# Design review: a minibinder against RadC

The target was the DNA repair protein RadC from Bacteroidota, possibly a single domain of it. Its binding site was a largely helical surface where hydrophobic side chains lay among polar and charged ones.

Target sequence: MEKLQDQISLYHVSEINVTYRPKFKASERPKVSTSKEVYDILFNNWDLDKIELLEQFKILLLNRANRVIGIYEVSSGGMAGTVADPKLIFSTALKACASSIILSHNHPSGNLKPSEADIVLTHKLKNAGSFLDIAVLDHLIMTSEGYYSFEDEGII

Starting binder, 64 residues: MTFLEALAEGLTPEARREFMLEIAIYALDNDVDFDAAESGDLSDEPRRAIERIAERVRRRQRAQ

Predicted starting complex, target first:
């Protein structure tokens, strides 16, 4: 059982905040199979006061059964919310024993369209993930009113 | 046996994960193709850099 250790994992690397997801019993961890299910989990765990104010980049960590291990906040703030440190992403995924991850970041403007930088970053992370045997299944662009899924739109 | 598999031979599971992560980060930072890193189809500089990573990981493993 890791519940106590999990509660002390608030970790700062420069402007990056680590947010640990609440504890679940293994059999009660949410299972995801659709982008809508992923959006609902992320939205319910997003700070709704910030989703329209600043960009945050988060990953959803999944086990082999596609159940949520947790949500990890990679970065918060700044003008360009496409900065995501691959070392932090994959070291966290390896330590959590994740078999796959889903990338996410919000667009405060409400614009669902990915930038070119978002697309380039996603492909780089997917390639590094494949090398590490950690599948990058999707990237969601989050707004308060909806989402854009790279997988649904065929660009991942 | 690939280039990376040979360099990783004898590493503990934790040391192997550390090695693979360091290789992945090096490849991203230096635009090295992942298949080329795996096979060792590399010019001298990236090849030597990867060998140095393996040496550092082995040293840390031995110090434990």
């Amino acid at each position: 059982m890791e519940k106590l250790q999990d509660q002390i994992s608030l970790y700062h690397v420069s402007e990056i905040n680590v947010t640990y997801r609440p504890k679940f019993k293994a059999s009660e961890r949410p299972k995801v199979s659709t982008s809508k299910e992923v959006y609902d989990i992320l939205f319910n765990n997003w700070d709704l006061d910030k989703i329209e104010l600043l960009e945050q980049f988060k990953i959803l960590l999944l086990n082999r059964a596609n159940r949520v291990i947790g949500i990890y906040e990679v970065s918060s703030g700044g003008m360009a919310g496409t900065v995501a440190d691959p070392k932090l992403i994959f070291s966290t995924a390896l330590k959590a024993c994740a078999s796959s991850i889903i990338l996410s970041h919000n667009h405060p403007s409400g614009n669902l369209k990915p930038s070119e930088a978002d697309i380039v970053l996603t492909h780089k992370l997917k390639n590094a993930g494949s090398f590490l045997d950690i599948a990058v299944l999707d990237h969601l662009i989050m707004t308060s009113e909806g989402y854009y899924s790279f997988e649904d739109e065929g660009i991942i | 046996m690939t280039f990376l598999e040979a360099l990783a031979e004898g590493l503990t599971p934790e040391a192997r994960r550390e090695f693979m992560l360091e290789i992945a980060i090096y490849a991203l930072d230096n635009d090295v193709d992942f298949d080329a890193a795996e096979s060792g189809d590399l010019s001298d500089e990236p090849r030597r850099a990867i060998e140095r990573i393996a040496e550092r990981v082995r040293r840390r493993q031995r110090a434990q």

All structures and outcomes here were computed, so the effects are plausible predictions that no experiment has verified.

Binder helix 2 supplied most of the starting interface. Its L21 lay against target F90, S91 and L94, its I25 against P86 and K87, and its L28 against P86 and A128. Binder L4, M20, I23, A24 and F34 gathered around target F131.

## 1. L21->I/F34->L

This variant scored far below the starting design, which remained the current lead. Binder L21 had met target F90, S91 and L94, and binder F34 had covered N127, A128 and F131. The edited binder could not be placed reliably, and neither edit could be blamed alone.

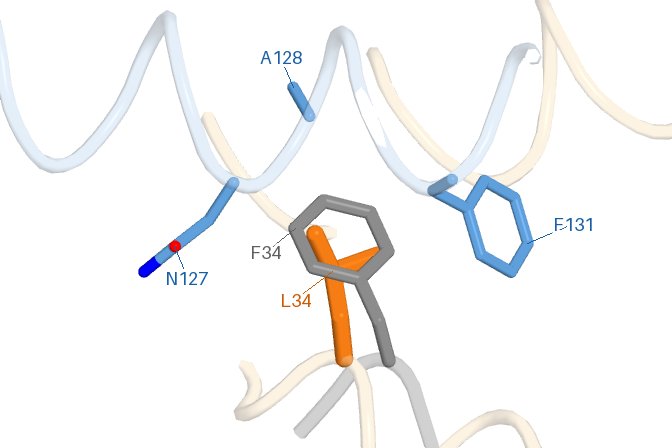
Binder F34->L beside target N127, A128 and F131, with the old side chain gray, the new one orange and target residues blue. Throughout, dashed lines are the polar contacts of just the one model drawn; a bond that most other predictions lack is treated as absent in the text.

## 2. E38->V

Valine scored above the starting design, making this variant the current lead. On binder helix 3, E38 had only grazed target F131, whereas V38 rested against it. Binder L28 also gained contact with target K124. A nonpolar side chain probably suited the aromatic ring better than a carboxylate did.

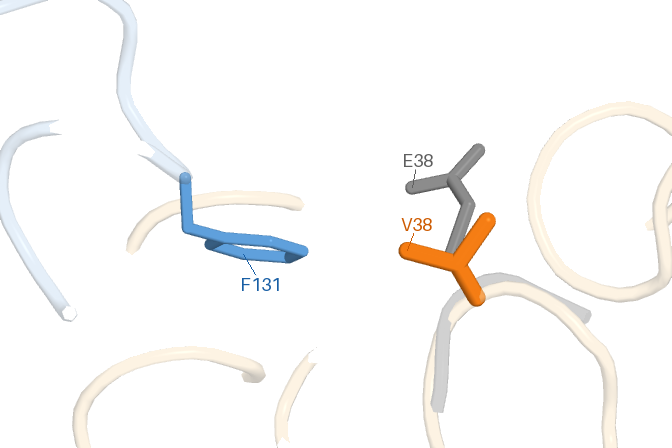
Binder E38->V beside target F131.

## 3. I25->G/F34->Y

The pair scored about level with the current lead and was not kept. Glycine left binder position 25 only brushing target K87. In a shifted pose, binder Y34 met target S130 and F131 and made a backbone hydrogen bond to N127. New polar contacts, including a salt bridge from binder D29 to target K87, may have offset packing lost at binder L4, L21 and position 25.

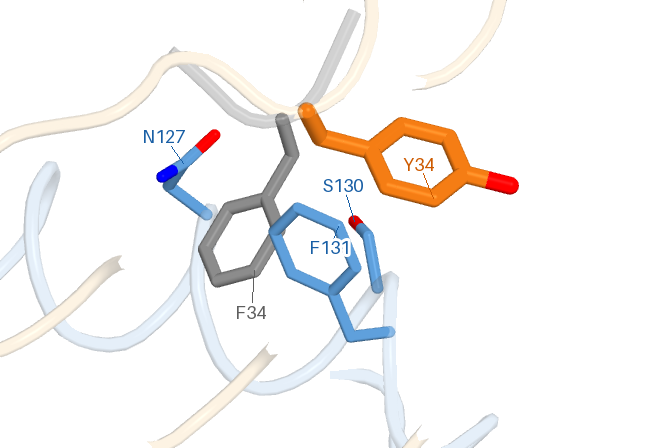
Binder F34->Y near target N127, S130 and F131, with the old binder laid onto the new pose.

## 4. L28->E

Glutamate scored far below the current lead. Binder L28, on helix 2, had nestled against target P86, K124 and A128, and the variant had no dependable pose. Burying a charge there was probably costly, even with a lysine nearby.

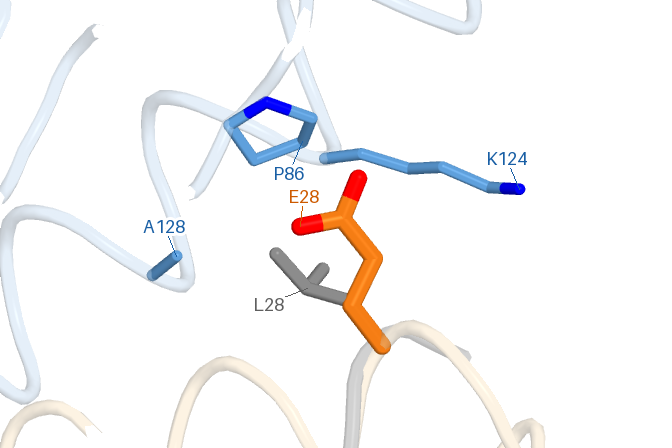
Binder L28->E laid onto the earlier pose, near target P86, K124 and A128.

## 5. F34->L

On its own, this edit scored below the current lead. Leucine on binder helix 3 still reached target F131 but lost N127 and A128, suggesting that the broader phenylalanine ring covered this stretch of helix better.

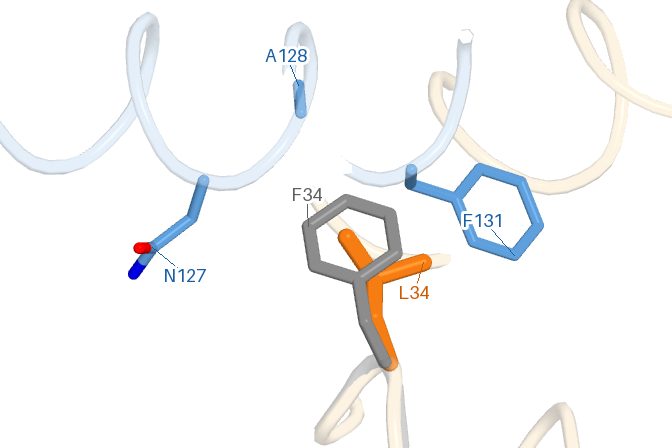
Binder F34->L with target N127, A128 and F131.

## 6. L21->V

The variant scored far below the current lead. Binder L21 had sat firmly against target F90, S91 and L94, while valine only skimmed K87, S91, L94 and L132. The shorter side chain apparently lacked reach, and its beta branching may also have suited helix 2 poorly.

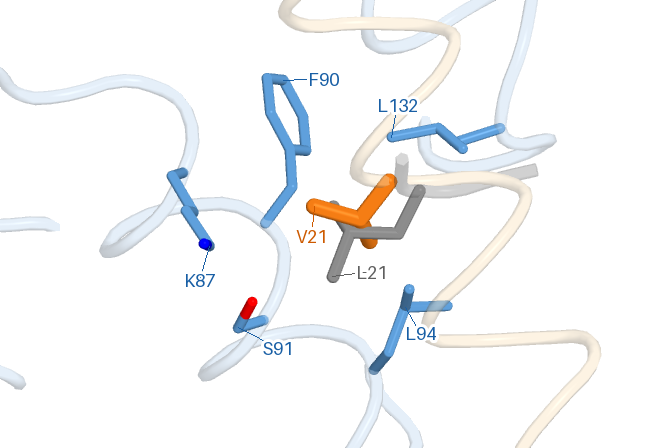
Binder L21->V among target K87, F90, S91, L94 and L132.

## 7. L28->A

With alanine here, the design scored far below the current lead. Binder position 28 kept target P86 but lost K124 and A128. Elsewhere, binder L21 traded target F90 and S91 for L132, and new contacts from binder A24 and A27 evidently did not compensate. The position seemed to need bulk as well as nonpolar character.

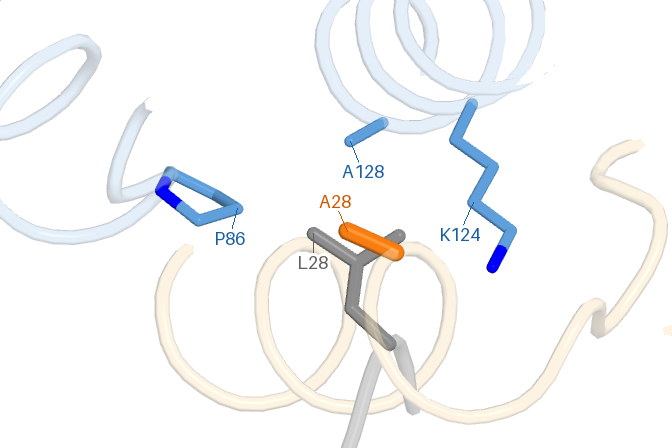
Binder L28->A facing target P86, K124 and A128.

## 8. D31->Q/F34->M

Together these edits scored far below the current lead. Binder loop position 31 had no lasting target contact before or after, and M34 met target N127, A128 and F131 just as phenylalanine had. The contacts did not explain the drop.

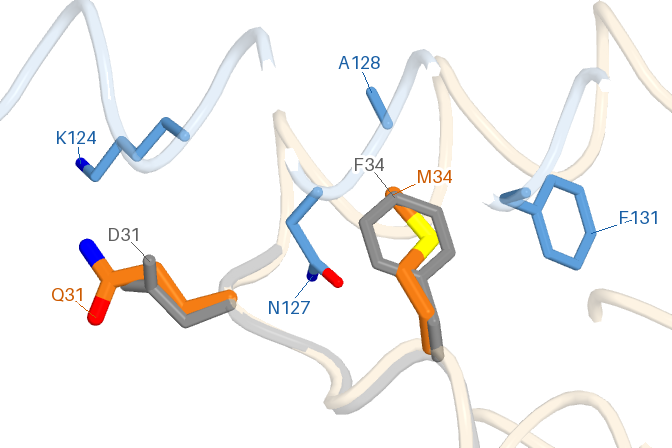
Binder D31->Q/F34->M with target K124, N127, A128 and F131.

## 9. F3->W/M20->K

This pair scored above the current lead, and both edits were carried forward alongside V38. Like methionine, K20 on binder helix 2 lay against target F131, but it added a hydrogen bond to that residue's backbone and a salt bridge to target D133. Lysine offers both a hydrocarbon stem and a charged tip, which plausibly suited this edge of the site. Binder position 3, on helix 1, made no consistent target contact in either form, though an indirect contribution could not be excluded.

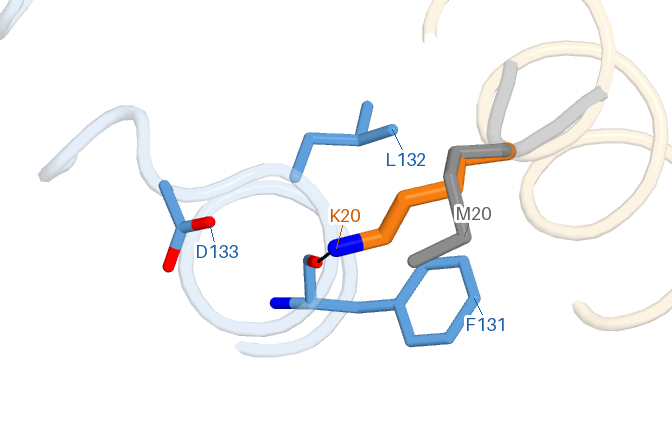
Binder M20->K beside target F131, L132 and D133.

## 10. L21->M

Methionine scored below the current lead. It reached target F90, S91 and L94 as leucine had, but binder I25 lost contact with target P86. Reach alone seemed insufficient, and leucine's branched, less flexible shape may have fitted better.

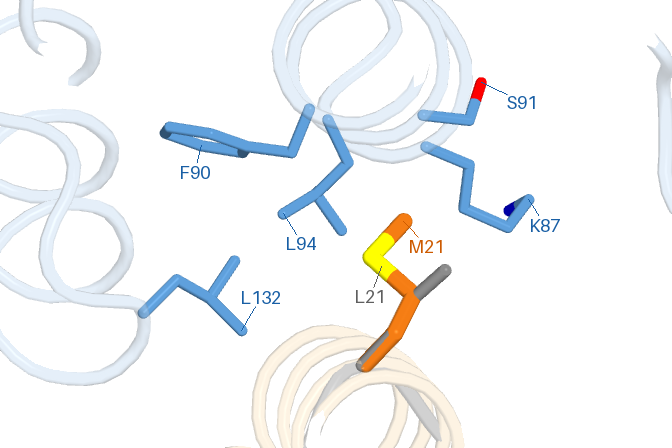
Binder L21->M near target K87, F90, S91, L94 and L132, with the old binder laid onto the new pose.

## 11. I25->F/L28->M

The combination scored below the current lead. Binder M28 preserved leucine's contacts, while F25 held target K87 but lost P86. Binder L21 exchanged target S91 for L132, and binder D29 gained a salt bridge to K87. The aromatic ring may have fitted awkwardly, but its effect was not isolated.

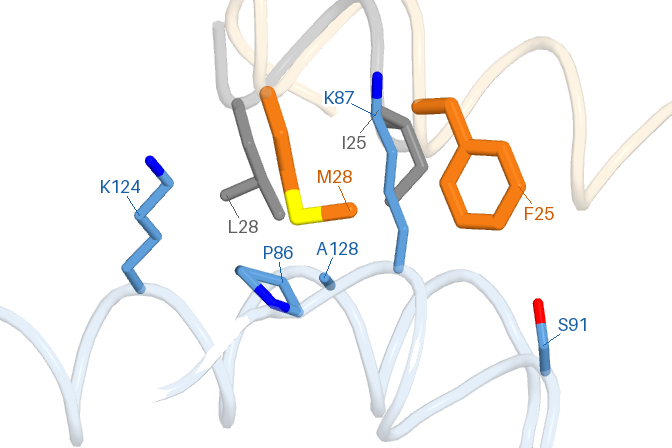
Binder I25->F/L28->M with target P86, K87, S91, K124 and A128.

## 12. K20->A

Trimmed to alanine, this variant scored far below the current lead. Binder A20 made only glancing contact with target F131 and L132, losing lysine's packing, hydrogen bond and salt bridge to D133. Since binder W3 remained, this showed that K20 mattered in its own right, without separating its charge from its length.

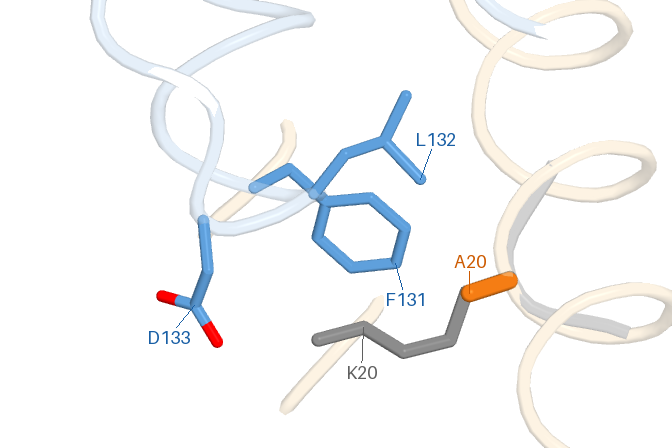
Binder K20->A near target F131, L132 and D133.

## 13. R17->Y/V38->N

These edits scored far below the current lead. On binder helix 2, Y17 settled against target L94, which arginine had only brushed. However, binder N38 lost contact with target F131, and binder K20 lost both its packing and its hydrogen bond there. Uncovering F131 was a plausible cause, though either edit could have contributed.

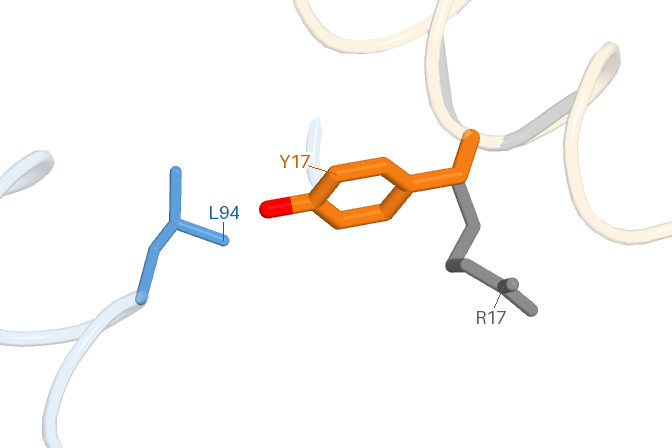
Binder R17->Y beside target L94, with the old binder laid onto the new pose.

## 14. A24->K

Lysine at this position scored far below the current lead. A24 on binder helix 2 had been tucked against target F131 and L132, and no trustworthy placement emerged for the variant. There was probably too little room for a long, charged side chain.

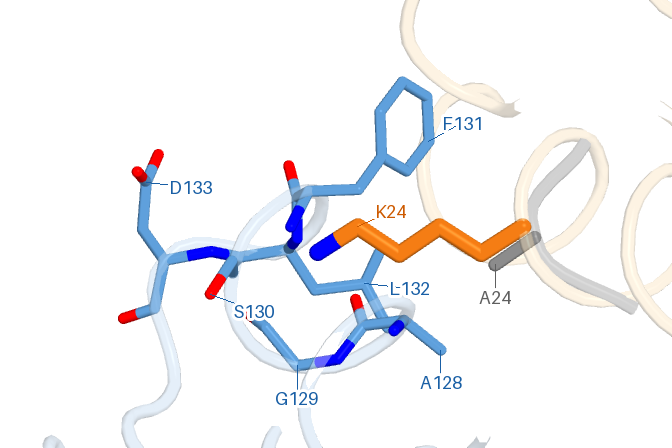
Binder A24->K laid onto the earlier pose, beside target A128 through D133.

## 15. R17->L/L28->M

This variant scored roughly even with the current lead and was not adopted. Binder L17, like arginine, only grazed target L94. Binder M28 retained target P86, K124 and A128 and added L125, while binder D31 formed a salt bridge with K124. Methionine thus appeared tolerable at position 28, although the added contacts brought no net gain.

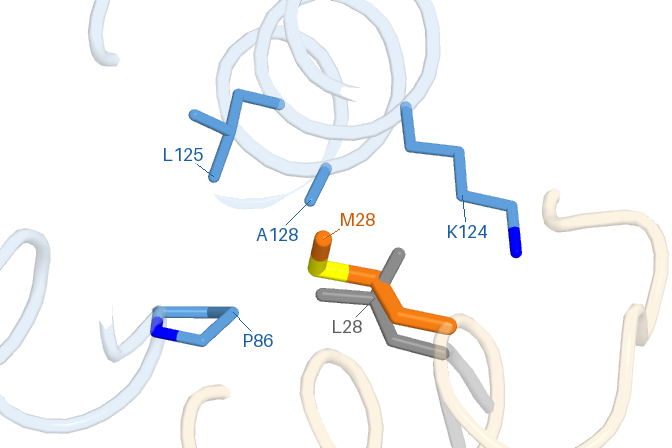
Binder L28->M among target P86, K124, L125 and A128.

## 16. L28->E

Repeated with binder W3 and K20 present, this edit again scored far below the current lead. Leucine's contacts with target P86, K124 and A128 gave way to an uncertain pose. The improved background evidently could not offset a charge at this position.

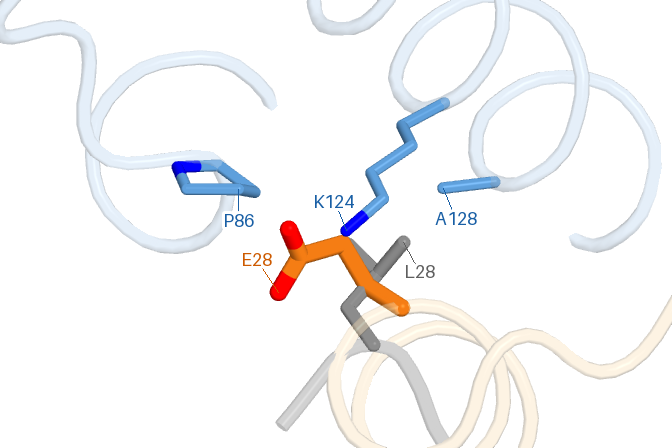
Binder L28->E with target P86, K124 and A128.

## 17. L21->V/F34->K

The double edit scored far below the current lead. The pose shifted, and binder V21 met target L132 in place of F90, S91 and L94. Binder K34 lay against target S130 and F131 and formed hydrogen bonds with N127 and S130, but binder L4 and K20 lost their hold on F131. Because L21->V had already fared badly alone, lysine's share of the loss was unclear.

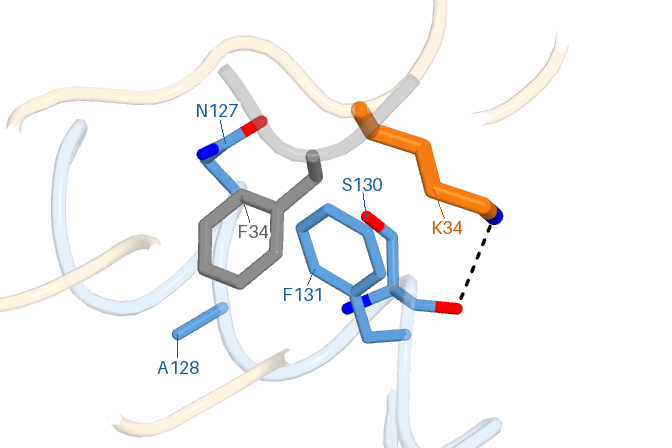
Binder F34->K near target N127, A128, S130 and F131.

## The best design and what the predictions favored

Variant 9 was the best overall. It carried F3->W/M20->K/E38->V, scored far above the starting design and had a confidently predicted interface.

Final sequence: MTWLEALAEGLTPEARREFKLEIAIYALDNDVDFDAAVSGDLSDEPRRAIERIAERVRRRQRAQ

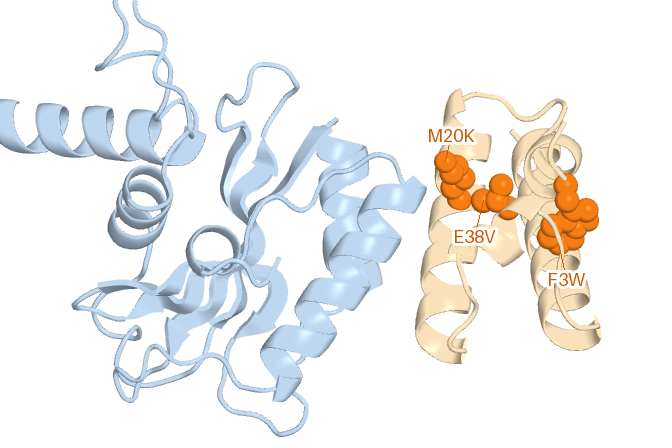
The whole final complex, with the target pale blue, the binder pale orange and the side chains changed from the start as orange spheres.

The predictions favored a binder that surrounded target F131 with nonpolar surface, supplied by L4, I23, A24, F34 and V38. Binder K20 completed that cluster while pairing its charge with target D133. Position 24 favored small alanine over lysine, and position 38 favored valine over glutamate. Phenylalanine suited position 34, where tyrosine broke even only in a paired edit with a shifted pose.

Across the rest of the site, the models favored leucine at binder position 21, against target F90, S91 and L94, and leucine or possibly methionine at 28, against P86, K124 and A128. Binder I25 was retained, but was never edited alone. The clearest things to avoid were shortening binder residues 20, 21 or 28 and placing lysine at 24 or glutamate at 28. Extra polar contacts gave no predicted advantage when existing packing was lost along the way.